Changing a nanobody against spider Dscam2

The target is Down syndrome cell adhesion molecule-like protein Dscam2 from Araneoidea, or possibly one domain of it: MSSIGITLFNFILTFYLTGTCDINRKDARGPVFRMEPPSRVEFSNNSGSELRCSADGYPQPRLTWLTREGTPARDVPGLRYTRSDGTLVFSPFPRSEYRQDIHDAVYQCSASNPAGTILSREVHVRGGMDFIC

The starting nanobody, numbered sequentially like the target, is: QVQLVESGGGLVQAGGSLRLSCAASGSTISKYKMGWYRQAPGKQREVVATSNPRGNTFYADSVKGRFTISRDNDKNTVDLQMNNLKPEDTADYYCRASRFTWDTPDEEYWGQGTQVTVSS

Predicted structure:
Amino acid sequence: MSSIGITLFNFILTFYLTGTCDINRKDARGPVFRMEPPSRVEFSNNSGSELRCSADGYPQPRLTWLTREGTPARDVPGLRYTRSDGTLVFSPFPRSEYRQDIHDAVYQCSASNPAGTILSREVHVRGGMDFIC
Amino acid sequence: QVQLVESGGGLVQAGGSLRLSCAASGSTISKYKMGWYRQAPGKQREVVATSNPRGNTFYADSVKGRFTISRDNDKNTVDLQMNNLKPEDTADYYCRASRFTWDTPDEEYWGQGTQVTVSS
């Protein structure tokens, strides 16, 4: 083996050995919510709003906002999106862009890691309801 | 007022199946979101599966493809079919009924639980 080949082999072997020793699923801690929004949130179309969700756990839990149907709340340009920190954001919007399925709807935050999954309280959102008769 | 009673728990070998049932009384389940939750000793209660009044479902990743939630409005029950059980599924299993509307007080009801033990 050349000296370059020996050096690469040692790096690869070290990575494999340290990688296998680092599996610690038995030490995982299931998610616990650190912050959940209130069960009812109202906002004007001029201001928008945010629903914050955060959880602690090991490994760090993945956060997903769910619709009433139990599917992820997909981004809707100009109306609704999720930040990387787990916040669900409702953008300010004109009356012509009101959507009942976004702005008068129930949401729920899911926090999941290999040790478990928890759901936040359900949050009923009403944004811009003064547009509706 | 809704009362919930779970049944169907027990001891089962890994790879086996159990069917849990939650019988509701005091009101029909048709207007409630129903769910199964579980809690292992020393762990936090976690969601297993939910079913909304319109029939849409949610499953925790750890049980997708193995567990199925179903409701029967005629019997006023919600069941959890658990297949390919693993030791990690060992827990107390709880039924939950909830209803959160803008104009009415929040409702949340829990059963007393049923124990599931999965042996290797």

All structures and binding effects here are computed estimates that only experiments could confirm.

1. What happens when aspartate 106 in the nanobody's CDR3 is changed to proline? Prediction: The change is expected to enhance affinity. Asp106 forms a salt bridge with the target's Arg40, which Pro106 only grazes, but the nanobody's Arg54 gains a salt bridge with target Glu69. Proline may also stiffen the loop in a useful shape. This mutant becomes the parent.

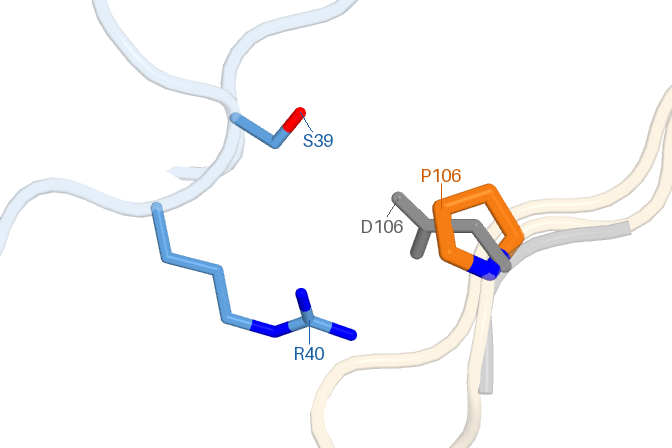
Aspartate 106 to proline near target Ser39 and Arg40, with the old side chain gray, the new one orange and target residues blue. These views use one predicted model apiece and draw its polar contacts as dashes; the text follows the consensus of the predictions, so the two can differ.

2. How does the parent respond to changing phenylalanine 58, in CDR2, to isoleucine? Prediction: Affinity is expected to fall sharply. Phe58 rests against the target's Leu66 and Leu119, whereas the mutant cannot be placed on the target with confidence. A shorter, branched side chain may be a poor substitute for the flat ring. Phe58 stays.

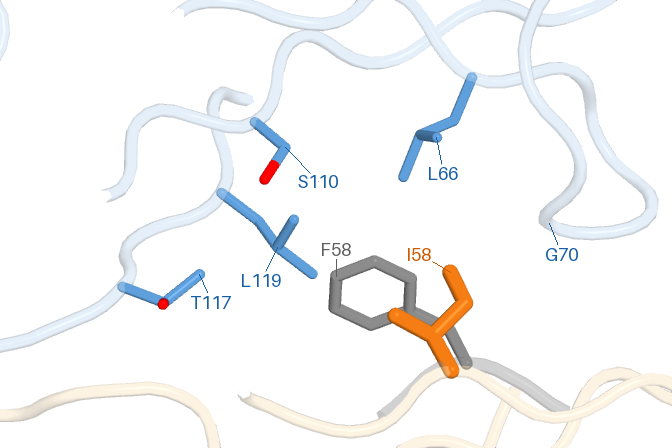
Phenylalanine 58 to isoleucine, with target Leu66, Gly70, Ser110, Thr117 and Leu119.

3. What about phenylalanine 58 to leucine? Prediction: This is expected to reduce affinity greatly. Leu58 still meets the target's Leu66 but loses Leu119, and the salt bridge from Arg54 to target Glu69 disappears. Hydrophobicity alone seems insufficient without the ring's reach, and the parent is kept.

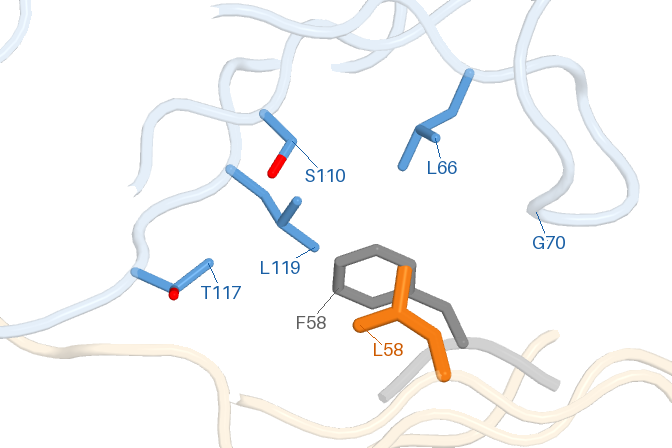
Phenylalanine 58 to leucine, with target Leu66, Gly70, Ser110, Thr117 and Leu119.

4. What is the effect of phenylalanine 58 to tyrosine? Prediction: A large drop in affinity is expected. Tyrosine adds only a hydroxyl to the ring that lies on the target's Leu66 and Leu119, yet no reliable binding arrangement emerges. The site may accommodate that polar tip poorly. The parent stands.

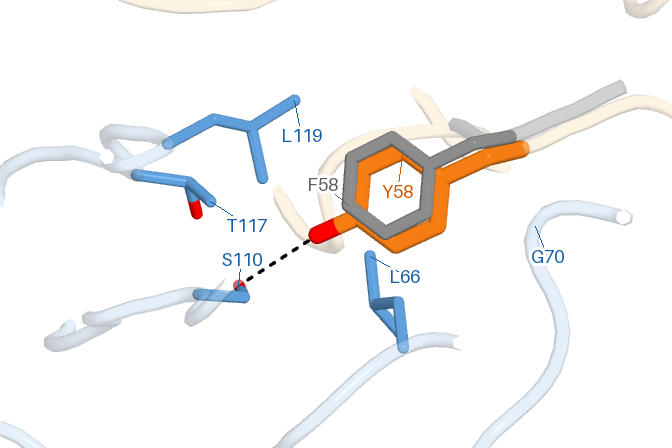
Phenylalanine 58 to tyrosine, with target Leu66, Gly70, Ser110, Thr117 and Leu119.

5. What follows from combining lysine 31 to glycine in CDR1, arginine 54 to serine in CDR2 and phenylalanine 100 to leucine in CDR3? Prediction: Together they are expected to enhance affinity. Neither Lys31 nor Gly31 holds a steady contact. Ser54 gives up the salt bridge to target Glu69 but removes a positive charge from beside target Arg68, possibly easing repulsion. Phe100 lies against the target's Ser39, Arg40 and His124, while Leu100 settles on Val106, Glu122, Val123 and His124. No single change can be credited, and all three enter the parent.

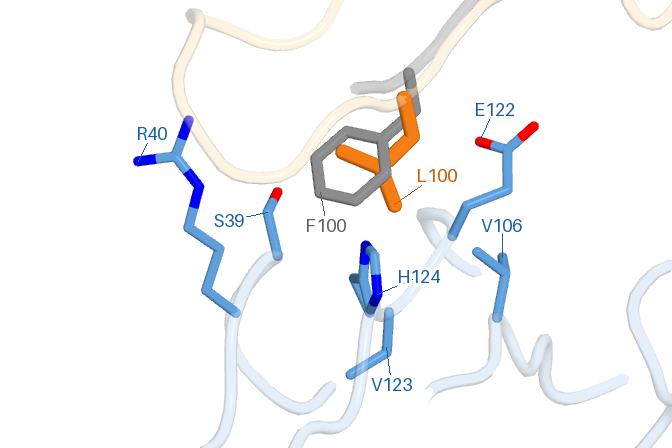
Phenylalanine 100 to leucine, with target Ser39, Arg40, Val106, Glu122, Val123 and His124.

6. In this parent, what does phenylalanine 58 to tyrosine do? Prediction: It is again expected to reduce affinity substantially. Tyr58 keeps the target's Leu66 and Leu119 and hydrogen bonds to its Ser110, but loses the contact with its Thr117. Leu100 also picks up target Ser39. The new bond may not repay the cost of taking the hydroxyl out of water, and Phe58 is retained.

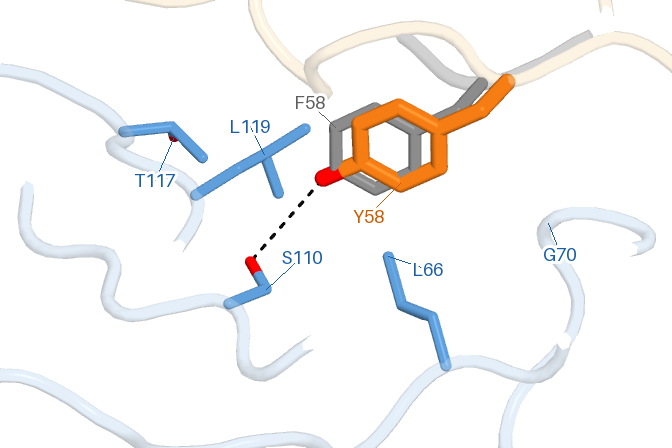
Phenylalanine 58 to tyrosine, with target Leu66, Gly70, Ser110, Thr117 and Leu119.

7. Does changing threonine 104 to valine, in CDR3, matter? Prediction: The mutant is expected to have reduced affinity. Valine has threonine's shape without its hydroxyl, and the backbone hydrogen bond to target Arg40 survives. Further away, Asn52 loses a hydrogen bond to the backbone of target Glu69. The local contacts do not explain the result. Thr104 remains.

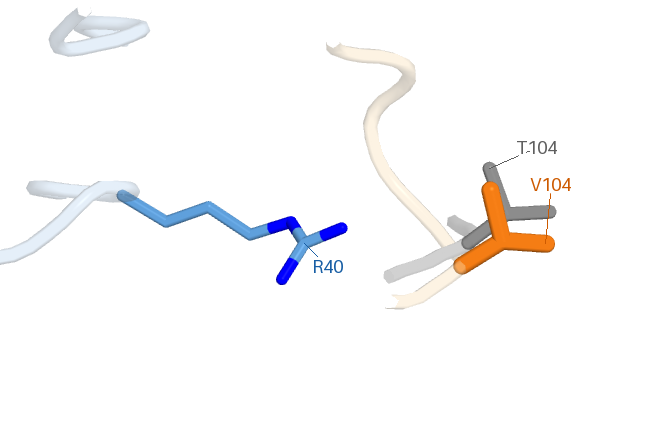
Threonine 104 to valine, beside target Arg40.

8. How does a mutant fare with lysine 33 to arginine in CDR1, threonine 50 to alanine in CDR2 and proline 105 to alanine in CDR3? Prediction: Much lower affinity is expected. Arg33 keeps the lysine's hydrogen bond to target Gln108, adding another to the backbone of target Arg68 and a salt bridge with target Glu122. Ala50 loses the threonine's light touch on target Leu119, and Ala105, like the proline, only skims target Arg40. Extra contacts thus do not guarantee a gain, though the blame cannot be assigned. None of the changes is kept.

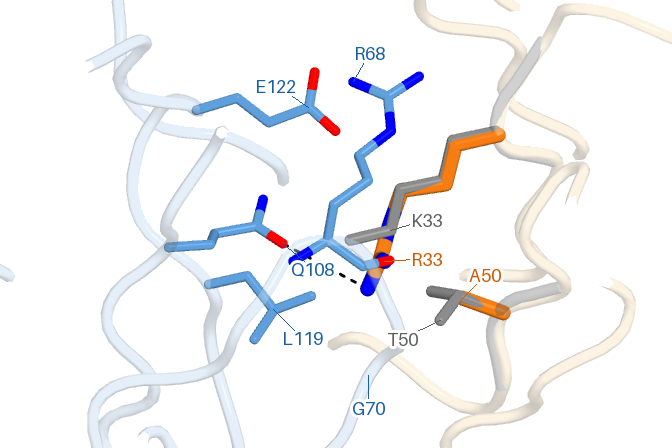
Lysine 33 to arginine and threonine 50 to alanine, with the old binder overlaid on the new pose beside target Arg68, Gly70, Gln108, Leu119 and Glu122.

9. What comes of changing tryptophan 102 to isoleucine in CDR3? Prediction: This change is expected to reduce affinity severely. Trp102 spreads over the target's Arg40, Glu42, His124 and Arg126, and its backbone hydrogen bonds to that same Arg40. With isoleucine, the modelled complex becomes uncertain. Probably only a broad ring can cover these long, polar side chains, and Trp102 stays.

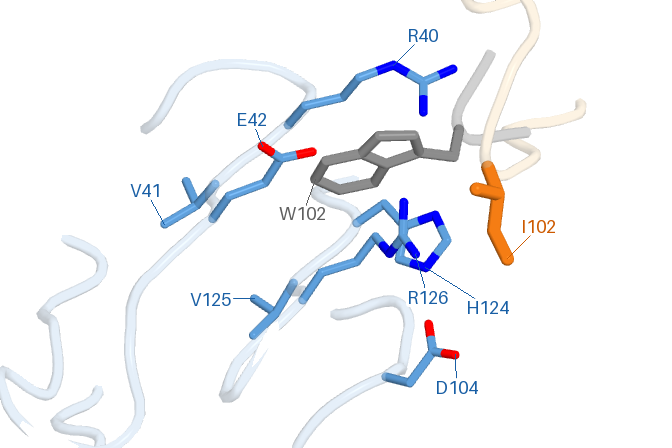
Tryptophan 102 to isoleucine, with the target's Arg40, Val41, Glu42, Asp104, His124, Val125 and Arg126.

10. And proline 105 to asparagine, in the same loop? Prediction: Affinity is expected to decline. Both residues just brush target Arg40, while the framework's Val47 loses contact with target Ile118. Proline may matter more for holding the loop's shape than for touching the target. The parent is unchanged.

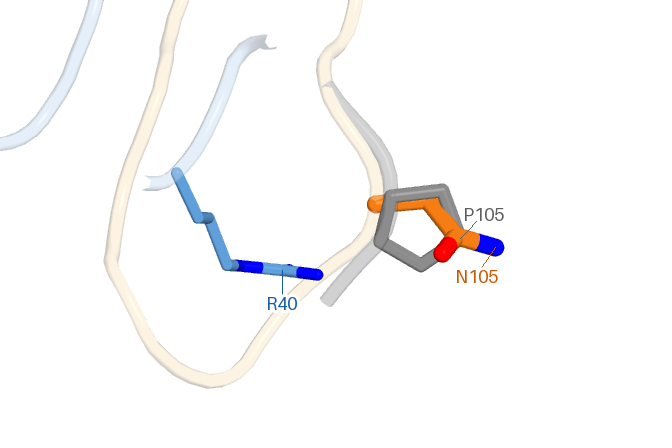
Proline 105 to asparagine, beside target Arg40.

11. What does serine 54 to threonine do in CDR2? Prediction: Affinity is expected to stay about the same. Ser54 has only a glancing contact with target Glu69 and Thr54 has no steady contact, so little seems to be at stake in this swap. Ser54 is kept.

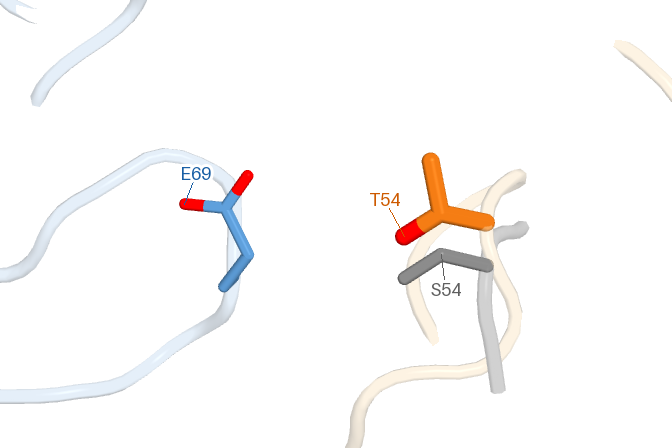
Serine 54 to threonine, beside target Glu69.

12. How does asparagine 56 to serine, also in CDR2, compare with the parent? Prediction: It is expected to enhance affinity. Asn56 simply leans on target Glu69, whereas Ser56 also hydrogen bonds to that residue's side chain and backbone. Asn52 loses its own bond to that backbone, but a short hydroxyl side chain appears to suit this target loop. The mutant is the new parent.

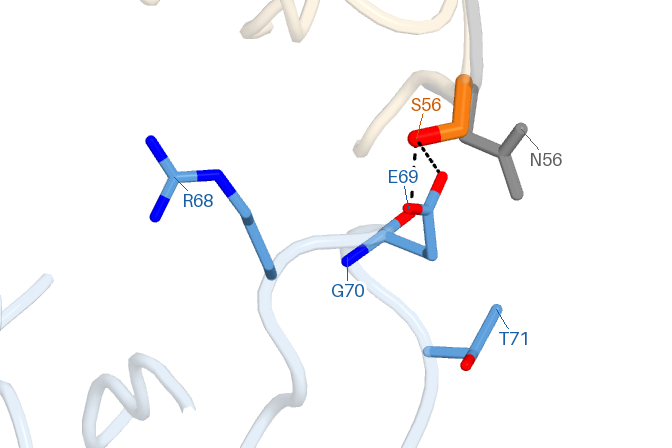
Asparagine 56 to serine, with target Arg68, Glu69, Gly70 and Thr71.

13. What if CDR2 takes threonine 50 to isoleucine, asparagine 52 to threonine and serine 54 to histidine together? Prediction: A steep loss of affinity is expected. Ile50 sits more fully on target Leu119, but Thr52 loses the asparagine's hydrogen bond to the backbone of target Arg68. His54 rests against target Arg68 and Glu69, replacing the hydrogen bond that Ser54 makes to Glu69 in this parent. Val47 also loses target Ile118. Trading hydrogen bonds for bulk may be costly here, although the changes cannot be separated. All are dropped.

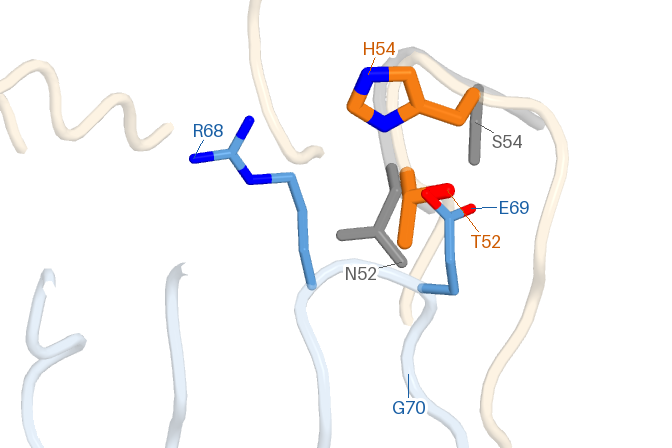
Asparagine 52 to threonine and serine 54 to histidine, with target Arg68, Glu69 and Gly70.

14. What results from aspartate 103 to tyrosine in CDR3? Prediction: The change is expected to leave affinity essentially unaltered. Asp103 is only marginally in contact with target Arg40, while Tyr103 hydrogen bonds to target Arg126. That bond may merely replace one made with water. The parent keeps Asp103.

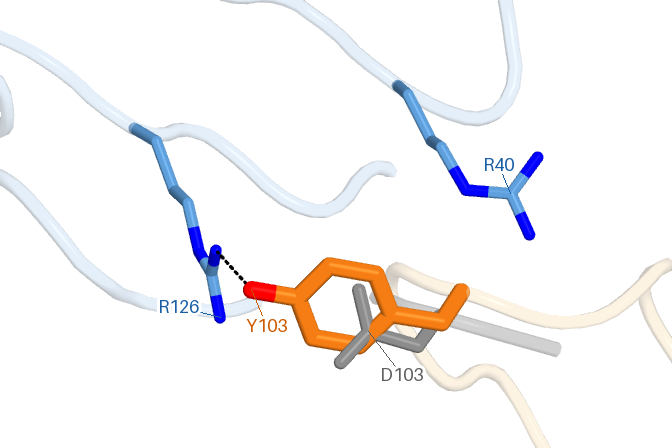
Aspartate 103 to tyrosine, with target Arg40 and Arg126.

15. How does threonine 50 to proline affect the CDR2 side of the interface? Prediction: It is expected to reduce affinity drastically. The faint contact with target Leu119 vanishes, and Val47 loses target Ile118. Proline lacks a backbone NH and may distort the nanobody strand that supports this region. Thr50 is retained.

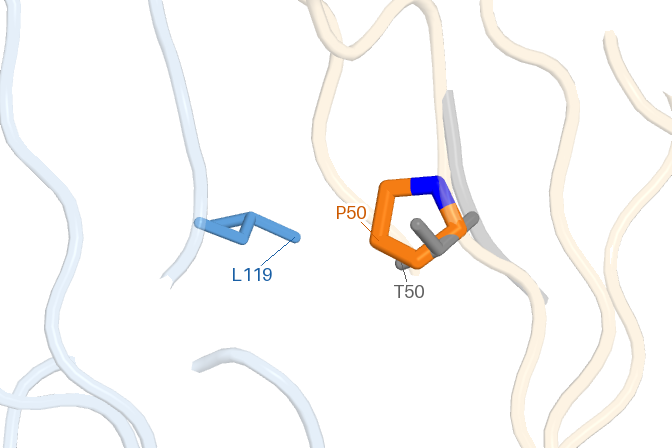
Threonine 50 to proline, beside target Leu119.

16. Where does asparagine 52 to serine, in CDR2, leave the design? Prediction: Enhanced affinity is expected. Asn52 hydrogen bonds to the backbone of target Arg68, whereas Ser52 lies against target Glu69 and hydrogen bonds to it. Ser56 gives up its bond to that glutamate's side chain, and Phe58 gains contact with target Gly70. The smaller residue may let CDR2 nestle closer. This mutant becomes the parent.

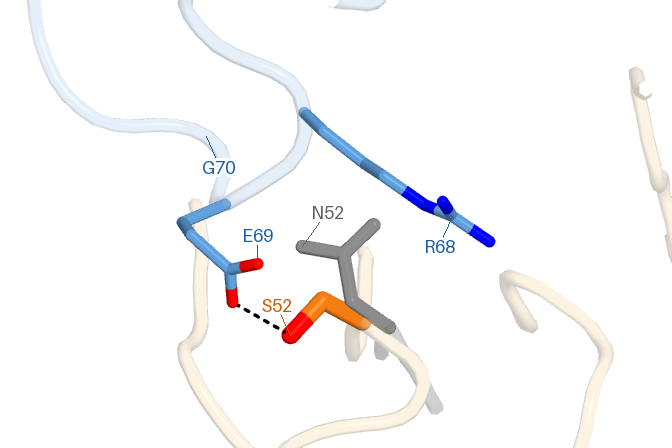
Asparagine 52 to serine, with target Arg68, Glu69 and Gly70.

17. What happens with threonine 101 to arginine in CDR3? Prediction: This is expected to reduce affinity. Thr101 lightly touches the target's Arg40 and His124, while Arg101 makes a backbone hydrogen bond to that Arg40. Added positive charge near the target's arginines may outweigh the bond. Thr101 stays.

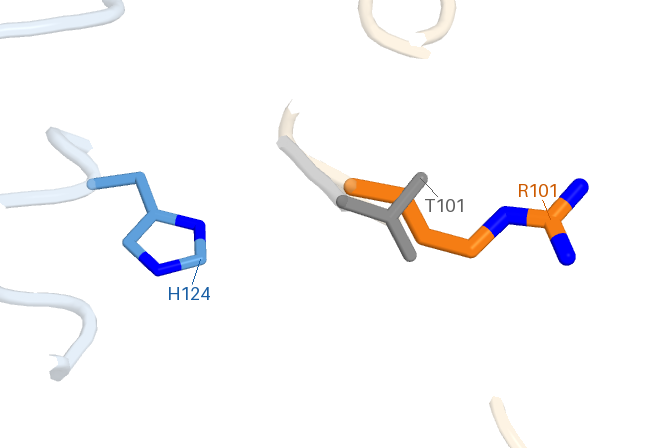
Threonine 101 to arginine, beside target His124.

The best design overall is mutant 16, which carries Gly31, Ser52, Ser54, Ser56, Leu100 and Pro106. Its interface is modelled with confidence, and its predicted affinity is far higher than that of the starting nanobody. Its sequence is: QVQLVESGGGLVQAGGSLRLSCAASGSTISGYKMGWYRQAPGKQREVVATSSPSGSTFYADSVKGRFTISRDNDKNTVDLQMNNLKPEDTADYYCRASRLTWDTPPEEYWGQGTQVTVSS

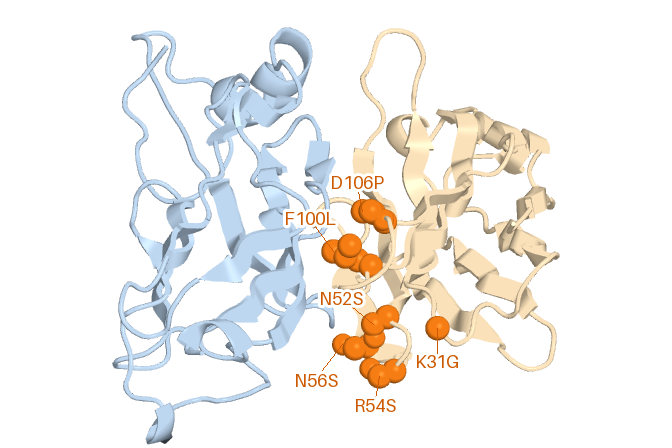
The whole final complex, with the target pale blue, the nanobody pale orange and side chains that differ from the start as orange spheres.

For this target, the predictions favor two aromatic anchors on the nanobody: Phe58 against the target's Leu66, Gly70 and Leu119, and Trp102 across its Arg40, Glu42, His124 and Arg126. Around target Glu69 they favor small hydrogen-bonding side chains, with serines at nanobody positions 52, 54 and 56. Leu100 fits against the target's Glu122, Val123 and His124, though it was never tested alone. Prolines at 105 and 106 appear to suit CDR3, whose backbone grips target Arg40 through Trp102 and Thr104.

The favored design also pairs Glu46 and Val47 with the backbone of target Thr117, Asp61 with target Arg62, Lys33 with target Gln108, and Arg96 and Ser98 with target Glu122, although no mutant isolates these residues. The predictions argue against aliphatic or hydroxyl-bearing replacements for Phe58, isoleucine at 102, proline at 50, arginine at 101, valine at 104 and asparagine at 105. They also caution against judging a change only by the hydrogen bonds it adds.